# Designing a minibinder for an SRPBCC family protein

The target is an SRPBCC family protein from Myxococcia, possibly a single domain of it.

Target sequence: MKLSTQTSIVFPKPREEVFDFCTDDENTARTLQPLGPIAGVAKVEMHEGQILETGAHRTITITDGVAIVEEILDYTRPTRHQYRWVGGIKPPFAWLVRSGTGCWDFAEVSNGTRVTWNYVFELQSPLAYPLALPIVALFKRWMAQGLGAIAAEMAQQSTAATQPPANQATAQ

Starting binder sequence: SKLIYYIGAILFVIFLKSTGNGLSPDELIDIVRIVLEEGDDDDDDDDDVELVLRIVKEIIESN

Modelled complex:
Amino acid sequence: MKLSTQTSIVFPKPREEVFDFCTDDENTARTLQPLGPIAGVAKVEMHEGQILETGAHRTITITDGVAIVEEILDYTRPTRHQYRWVGGIKPPFAWLVRSGTGCWDFAEVSNGTRVTWNYVFELQSPLAYPLALPIVALFKRWMAQGLGAIAAEMAQQSTAATQPPANQATAQ
Amino acid sequence: SKLIYYIGAILFVIFLKSTGNGLSPDELIDIVRIVLEEGDDDDDDDDDVELVLRIVKEIIESN
């Protein structure tokens, strides 16, 4: 039995820039903060000798100290990034959810790039359904908060890059 | 429907309380509010939401 959720936002930037920013480990670790019982991302590490590509594995250390292992299912620059939880899920959450699959889709639109973040949760049994609904509802809110934070970070860096150099003021 | 979200919210508070999550009573109430907002498109029954919040507050305050 599966439950899915998604959220989307439009970034006012070209798709390649948005894709690279959203898939950068440092940016996600900086911006994906906790929401209630939903932990944030503290660190992202590719397994030894691996780069971000289809078939690779990474470890996500979440803000409560748990380490989740993810397999990269799709890394197709600049359109799609998909991954699945393959290890590290602990009780009590592991009793409800067998796996989670996250997917980022990047589409060109007239005013920038639409980023859609989708999650599919595979439940351990139909008996988990009533308790999974509130968890997925919070997870959707966490995803929306995360996309907003990433967009804000990207906008802040762009604004800093377009400001005039300070040395012009001292030449007078 | 709304009923499954009401049951789910109550179960979730019990679950969070039993797992030693460290969330404050105010944080638990905020979480319940988020869950109830994801409920059905039929939003005309504020009495049901208030009943669920009362039940949740009693669970939070019980030993």
């Amino acid at each position: 039995m599966k439950l899915s959720t998604q959220t989307s936002i439009v970034f006012p930037k070209p798709r390649e820039e948005v894709f690279d920013f959203c898939t950068d480990d440092e940016n996600t670790a900086r911006t994906l903060q906790p929401l209630g019982p939903i932990a944030g991302v503290a660190k992202v590490e590719m397994h030894e000798g691996q780069i971000l590509e289809t078939g690779a594995h990474r470890t996500i250390t979440i803000t409560d100290g748990v380490a989740i292992v993810e397999e990269i299912l799709d890394y197709t620059r600049p359109t799609r990034h998909q991954y699945r939880w393959v290890g590290g899920i602990k009780p009590p959450f592991a009793w409800l959810v067998r796996s989670g699959t996250g997917c980022w889709d990047f589409a060109e639109v007239s005013n920038g790039t639409r980023v859609t973040w989708n999650y599919v949760f595979e439940l351990q049994s139909p008996l988990a359904y009533p308790l999974a609904l509130p968890i997925v509802a919070l997870f959707k809110r966490w995803m929306a908060q995360g996309l907003g934070a990433i967009a804000a970070e990207m906008a802040q860096q762009s604004t800093a890059a377009t400001q005039p150099p300070a040395n012009q003021a001292t030449a007078q | 429907s709304k009923l499954i979200y009401y049951i789910g919210a109550i179960l979730f508070v019990i679950f969070l309380k039993s797992t030693g999550n460290g969330l404050s009573p105010d944080e638990l109430i905020d979480i319940v509010r988020i869950v109830l907002e994801e409920g059905d498109d039929d939003d005309d029954d504020d009495d049901d939401v208030e009943l669920v919040l009362r039940i949740v507050k009693e669970i939070i305050e019980s030993n």

All structures and outcomes here are predictions from a structural model, plausible but not verified by experiment.

1. What does Phe12Met + Glu37Tyr do to the starting design? Predicted affinity stays about level, and the swaps are not kept. In the binder's first helix, Phe12 rests against the target's Leu131, Pro134, Ile135 and Leu138, and methionine holds all of these but Leu131. In the second helix, Tyr37 gives up the salt bridge from Glu37 to the target's Arg141, while the binder's Val35 gains the target's Leu138. A flexible hydrophobic side chain seems an adequate substitute for the ring, although the two swaps could be offsetting each other.

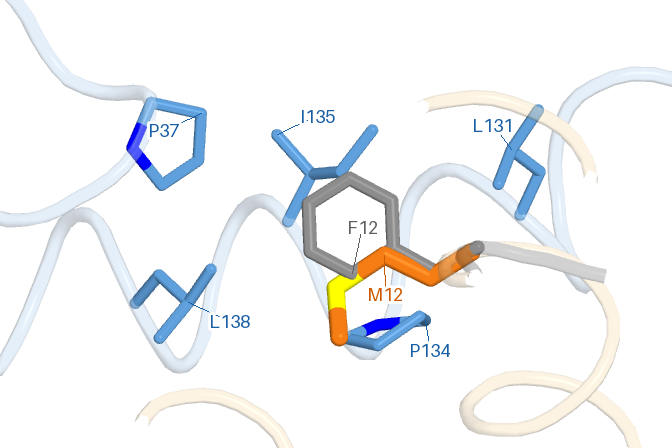
Phe12Met beside the target's Pro37, Leu131, Pro134, Ile135 and Leu138, with the old side chain in gray, the new one in orange and target residues in blue. Each close-up shows one of several predicted models, with close polar atoms joined by dashes; only those that persist from model to model count as bonds in the text.

2. How does Gly8Met + Glu38Ser fare? It comes out far behind the start in the prediction, with no reliable binding pose. Gly8, in the first helix, only grazes the target's Pro130 and Pro134. Glu38, in the second, lies against the target's Ala137 and forms a salt bridge with its Lys140. Methionine may crowd a close approach, and serine lacks glutamate's reach and charge, so either could be responsible.

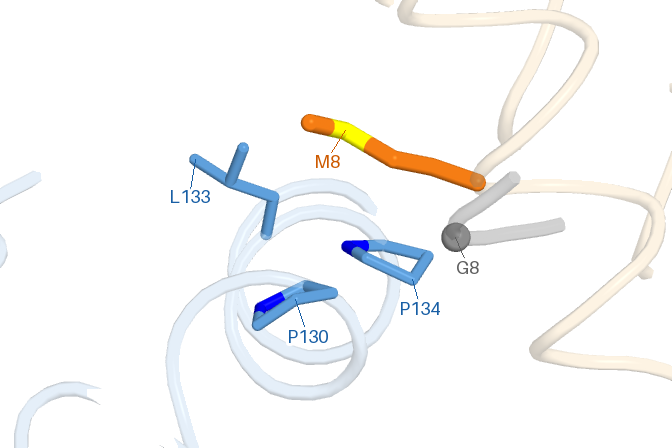
Gly8Met with the target's Pro130, Leu133 and Pro134.

3. What follows from Leu16Phe, in the first helix? The swap is expected to reduce affinity. Leucine meets Pro37 in a target loop, whereas phenylalanine meets the target's Ile135 instead, and the binder's Phe12 loses the target's Leu138. Both side chains are hydrophobic, so the difference is probably shape, with the rigid ring fitting less well beside the loop.

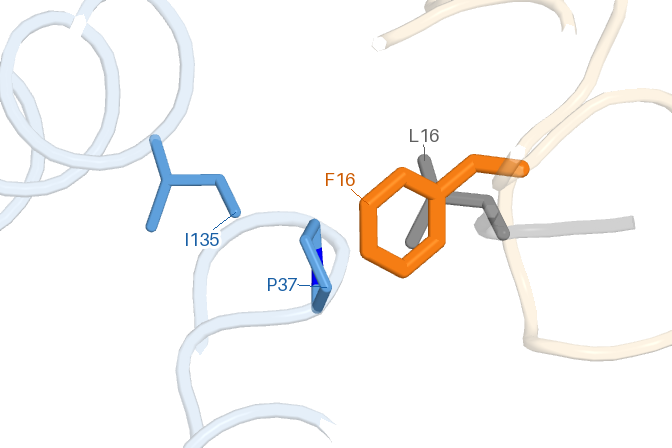
Leu16Phe with the target's Pro37 and Ile135.

4. What is the effect of Phe15Ala, also in the first helix? The predicted effect is strongly negative, and the model cannot place the binder with confidence. Phe15 spans the target's Pro92 and Leu131, nonpolar residues well suited to an aromatic ring. Alanine's methyl group can cover little of that surface. Because this swap comes alone, it marks Phe15 as a likely anchor.

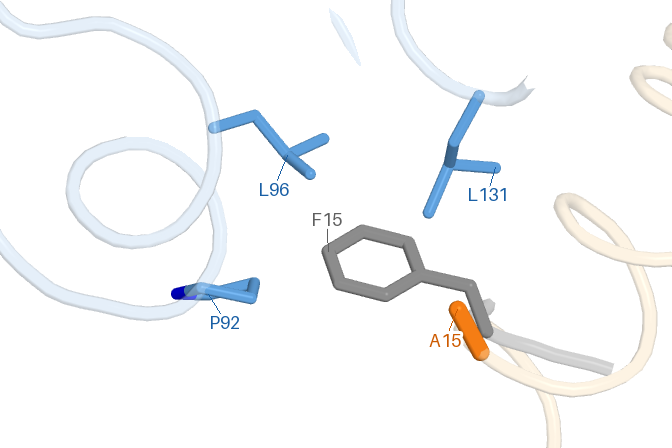
Phe15Ala with the target's Pro92, Leu96 and Leu131.

5. Where does Gly8Ile + Ile34Asp leave the design? Predicted affinity decreases sharply, and no dependable pose emerges. Ile34, in the second helix, sits against the target's Leu138 and Arg141. Aspartate could in principle pair with arginine, but it removes hydrophobic surface and puts a charge beside leucine. Isoleucine also adds branched bulk where Gly8 had no side chain, and the two effects cannot be separated.

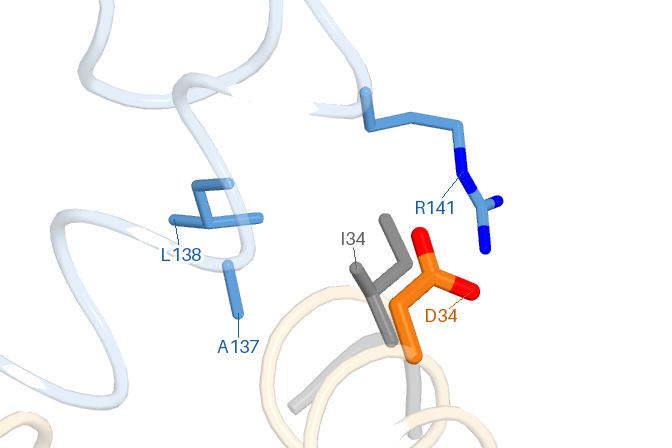
Ile34Asp, overlaid on the earlier design's pose, with the target's Ala137, Leu138 and Arg141.

6. What happens with Phe12Val + Phe15Ile? The pair is predicted to be very harmful, leaving the binding pose uncertain. Together the two rings cover the target's Pro92, Leu131, Pro134, Ile135 and Leu138. The replacements are still hydrophobic, but they are smaller and branch next to the backbone, which probably limits their reach and suits a helix less well. The share due to each is unknown.

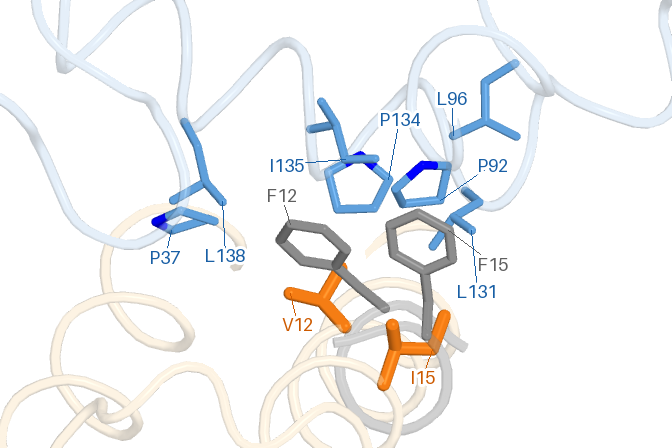
Phe12Val + Phe15Ile with the target's Pro37, Pro92, Leu96, Leu131, Pro134, Ile135 and Leu138.

7. How does Leu11Trp, in the first helix, compare? It comes out behind the start in the prediction. Leucine only brushes the target's Pro130 and Leu131, while tryptophan presses against Leu131 and Ile135, and the binder shifts. Its Leu23 gains the target's Leu138, and its Ile31 gains the target's Pro134 and Arg141. However, its Phe12 and Phe15 both lose the target's Leu131, and its Ile4 loses the target's Leu133. The large ring appears to win its contacts by displacing more useful ones.

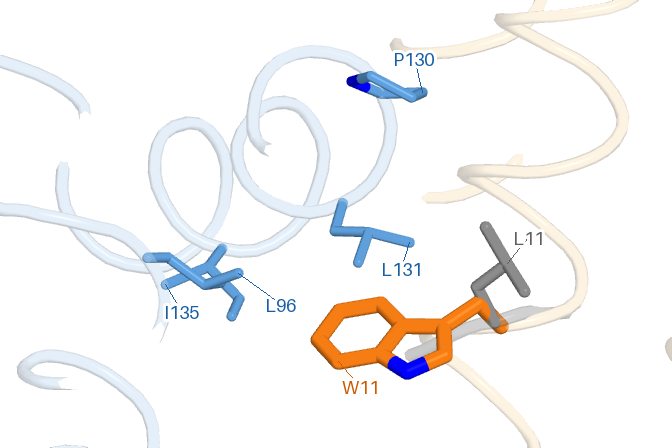
Leu11Trp with the target's Leu96, Pro130, Leu131 and Ile135.

8. What comes of Gly8Leu + Ile34Trp? The candidate is expected to reduce affinity greatly, and it has no trustworthy pose. Position 34 stays hydrophobic this time, but tryptophan may be too large for isoleucine's place against the target's Leu138 and Arg141. Leucine at position 8 may equally collide with the target's Pro130 and Pro134.

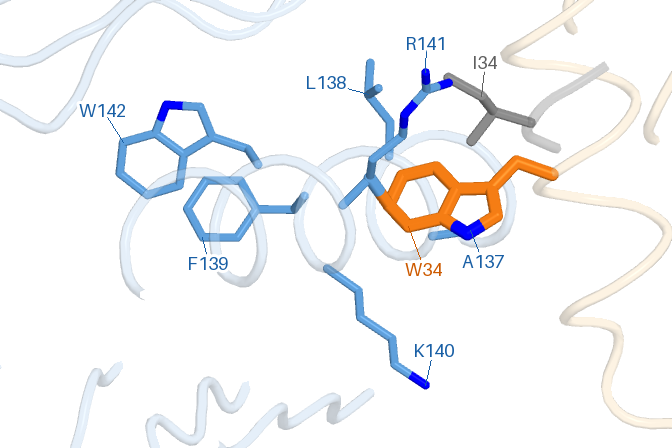
Ile34Trp with the target's Ala137, Leu138, Phe139, Lys140, Arg141 and Trp142.

9. What does the model make of Gly8Lys + Glu37Gln? Its predicted effect is severely negative, with no convincing placement on the target. Glutamine cannot form Glu37's salt bridge to the target's Arg141, but the first candidate lost that bridge at little net cost. Suspicion therefore falls on Lys8, which brings a long, charged side chain up to the target's nonpolar Pro130 and Pro134.

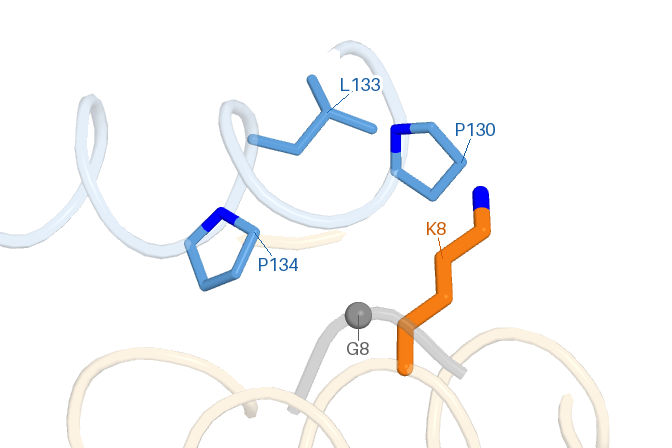
Gly8Lys with the target's Pro130, Leu133 and Pro134.

10. What about Asp46Glu + Val56Ala, both in the third helix? Predicted affinity increases, and this becomes the best design so far. Neither position makes lasting contact with the target, before or after. Elsewhere, the binder's Glu38 moves its salt bridge from the target's Lys140 to Arg141 and lies against that arginine. The binder's Ile31 gains the target's Gly36, and its Ile4 loses the target's Leu133. Both new residues favor helices more than the old ones, so they may steady the fold, but direct contacts do not explain the gain.

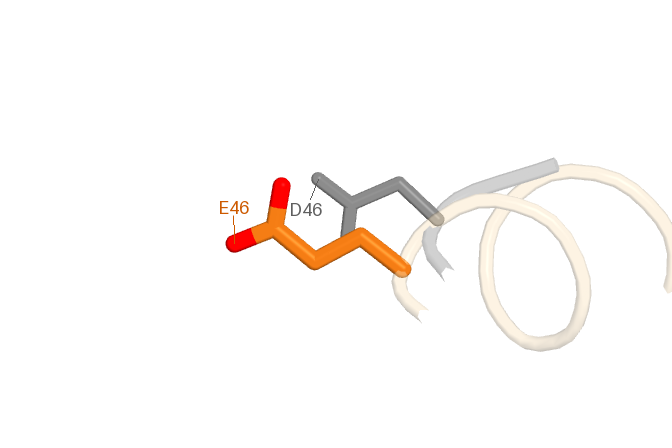
Asp46Glu, with no target residue near enough to be drawn.

11. How does this design respond to Glu38Asn? The prediction puts the candidate far behind the best design so far. Glutamate lies along the target's Ala137 and Arg141 and pairs with the arginine's positive charge. Asparagine, shorter and neutral, hardly reaches either residue. As a lone swap, it suggests that length, negative charge or both matter greatly here.

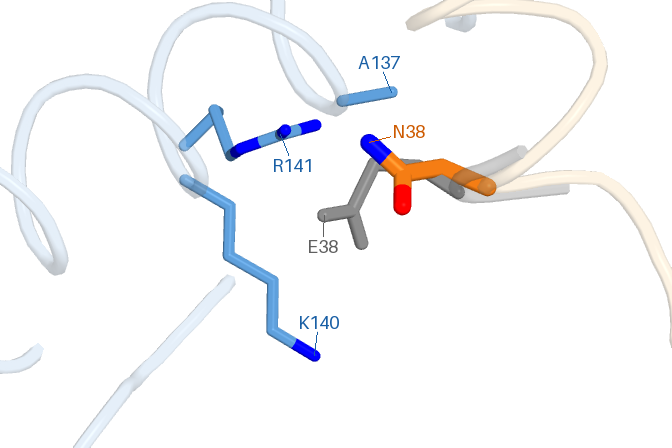
Glu38Asn with the target's Ala137, Lys140 and Arg141.

12. What does Ala9Val, in the first helix, change? It is expected to enhance affinity substantially, and it joins Asp46Glu + Val56Ala in the best design so far. Valine, like alanine, only skims the target's Pro134. The new contacts are elsewhere: the binder's Tyr5 gains that proline, and its Val35 gains the target's Leu138. A little more hydrophobic bulk may settle both helices against the target, though these changes only partly account for so large an effect.

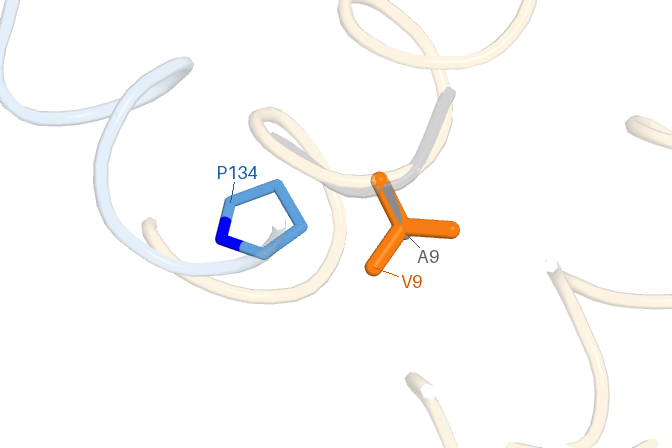
Ala9Val with the target's Pro134.

13. How does Glu38Tyr perform? It is predicted to be harmful relative to the best design so far. Tyrosine reaches the target's Lys140 and Arg141 but leaves Ala137, and it has no charge for a salt bridge. The binder's neighboring Glu37 also loses its bridge to the target's Arg141. Taken with the asparagine result, this suggests that reach preserves some contact but cannot replace the charge pairing.

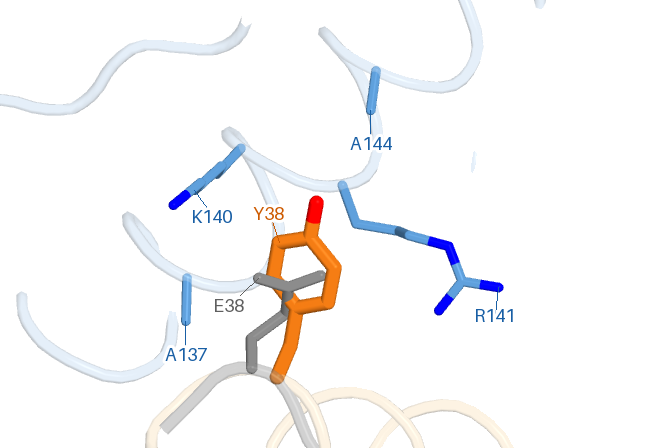
Glu38Tyr with the target's Ala137, Lys140, Arg141 and Ala144.

14. What is the result of Ile4Thr, near the start of the first helix? The swap is predicted to be harmless but brings no clear gain, so Ile4 stays. Threonine touches the target's Tyr129 and Pro130, just as isoleucine does. It has the same branching next to the backbone and retains a methyl group, which seems to be enough at this end of the interface.

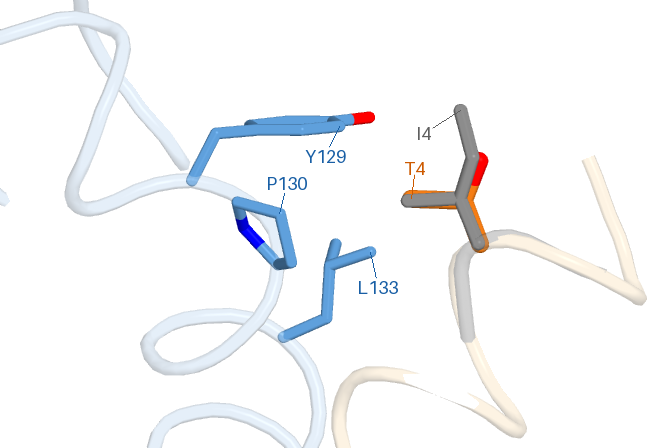
Ile4Thr with the target's Tyr129, Pro130 and Leu133.

15. What does Tyr5Val + Val35Phe do? Predicted affinity decreases steeply from the best design so far, and the pose becomes unreliable. Tyr5, in the first helix, covers the target's Leu133, Pro134 and Ala137, a stretch that valine is probably too short to span. Val35, in the second, fits against the target's Pro134 and Leu138, where a ring may be too bulky. Either mismatch could explain the loss.

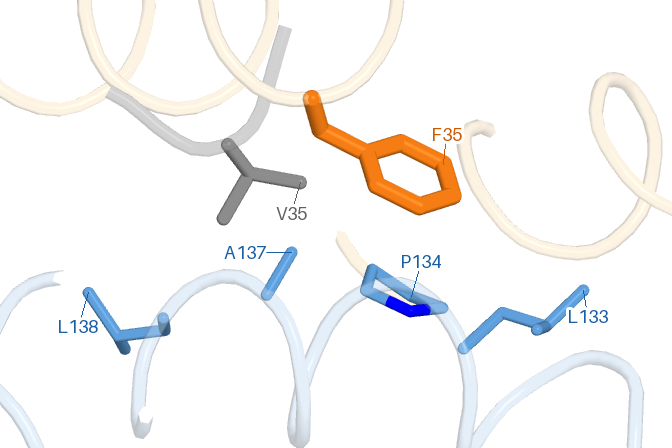
Val35Phe with the target's Leu133, Pro134, Ala137 and Leu138.

16. Where does Gly8Leu + Glu38Asp land? It comes out far behind the best design so far in the prediction. Leu8 makes firmer contact with the target's Pro130 than glycine does, but the binder's Ile4 loses the target's Tyr129 and Pro130, and its Tyr5 loses the target's Leu133. Leucine may be propping this end of the helix away. Asp38 keeps the negative charge yet scarcely reaches the target's Ala137 and Arg141, and the salt bridge is gone. The similarly short asparagine was very costly alone, so the loss cannot be assigned to Leu8.

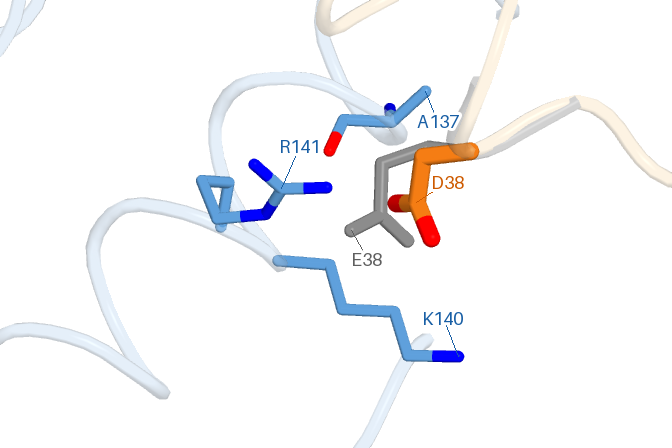
Glu38Asp with the target's Ala137, Lys140 and Arg141.

17. What is the outcome of Tyr5Trp + Thr19Ser, both in the first helix? The predicted effect is roughly neutral, and neither swap is kept. Tryptophan covers the target's Leu133, Pro134 and Ala137 as tyrosine does, suggesting that either aromatic side chain fits. Serine lacks threonine's methyl group and lets go of the target's Pro92, while the binder's Phe12 loses the target's Leu138. These losses seem minor, unless tryptophan compensates for them.

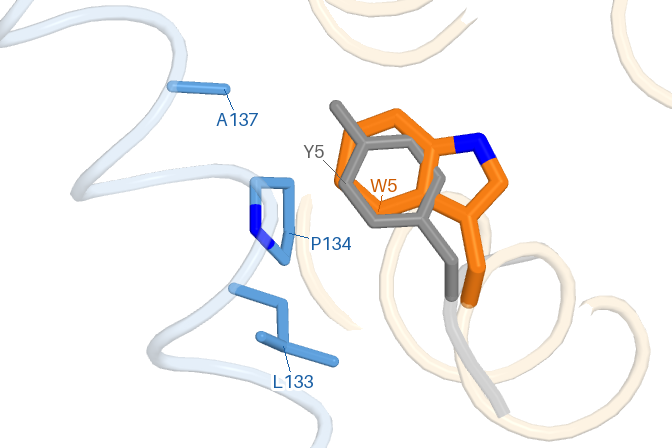
Tyr5Trp with the target's Leu133, Pro134 and Ala137.

The best design overall is candidate 12, carrying Ala9Val + Asp46Glu + Val56Ala. It comes out far ahead of the start in the prediction, and its interface is modelled with confidence.

Final binder sequence: SKLIYYIGVILFVIFLKSTGNGLSPDELIDIVRIVLEEGDDDDDDEDDVELVLRIAKEIIESN

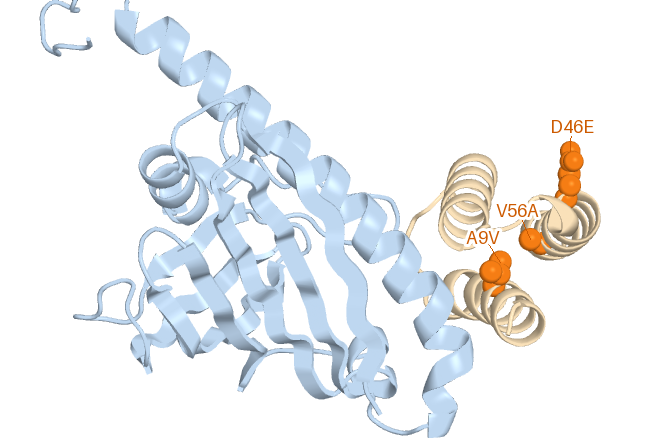
The whole final complex, with the target in pale blue, the binder in pale orange and the side chains that differ from the start as orange spheres.

The predictions favor a binder that lays two helices over the target's mostly hydrophobic stretch from Tyr129 to Leu138. In the first helix, they favor phenylalanine at position 15 against the target's Pro92, Leu96 and Leu131, a long hydrophobic side chain at 12, an aromatic one at 5 and valine at 9. Leucine is preferred to larger rings at 11 and 16, while 4 and 19 appear more forgiving. The binder's Leu16, Leu23 and Ile31 hold the target's loop around Pro37, and its Ile34 and Val35 supply medium-sized aliphatic side chains against the target's Leu138. Position 38 is best served by glutamate, which has both the length and the charge to pair with the target's Arg141, while Glu37 seems less essential. Away from the interface, Glu46 and Ala56 are favored as a pair.

The predictions argue against shrinking Phe15, shortening or neutralizing Glu38, and adding bulk that displaces existing contacts. Glycine is the safest choice at position 8: every candidate that replaces it is predicted to bind far more weakly, although each also carries a second swap.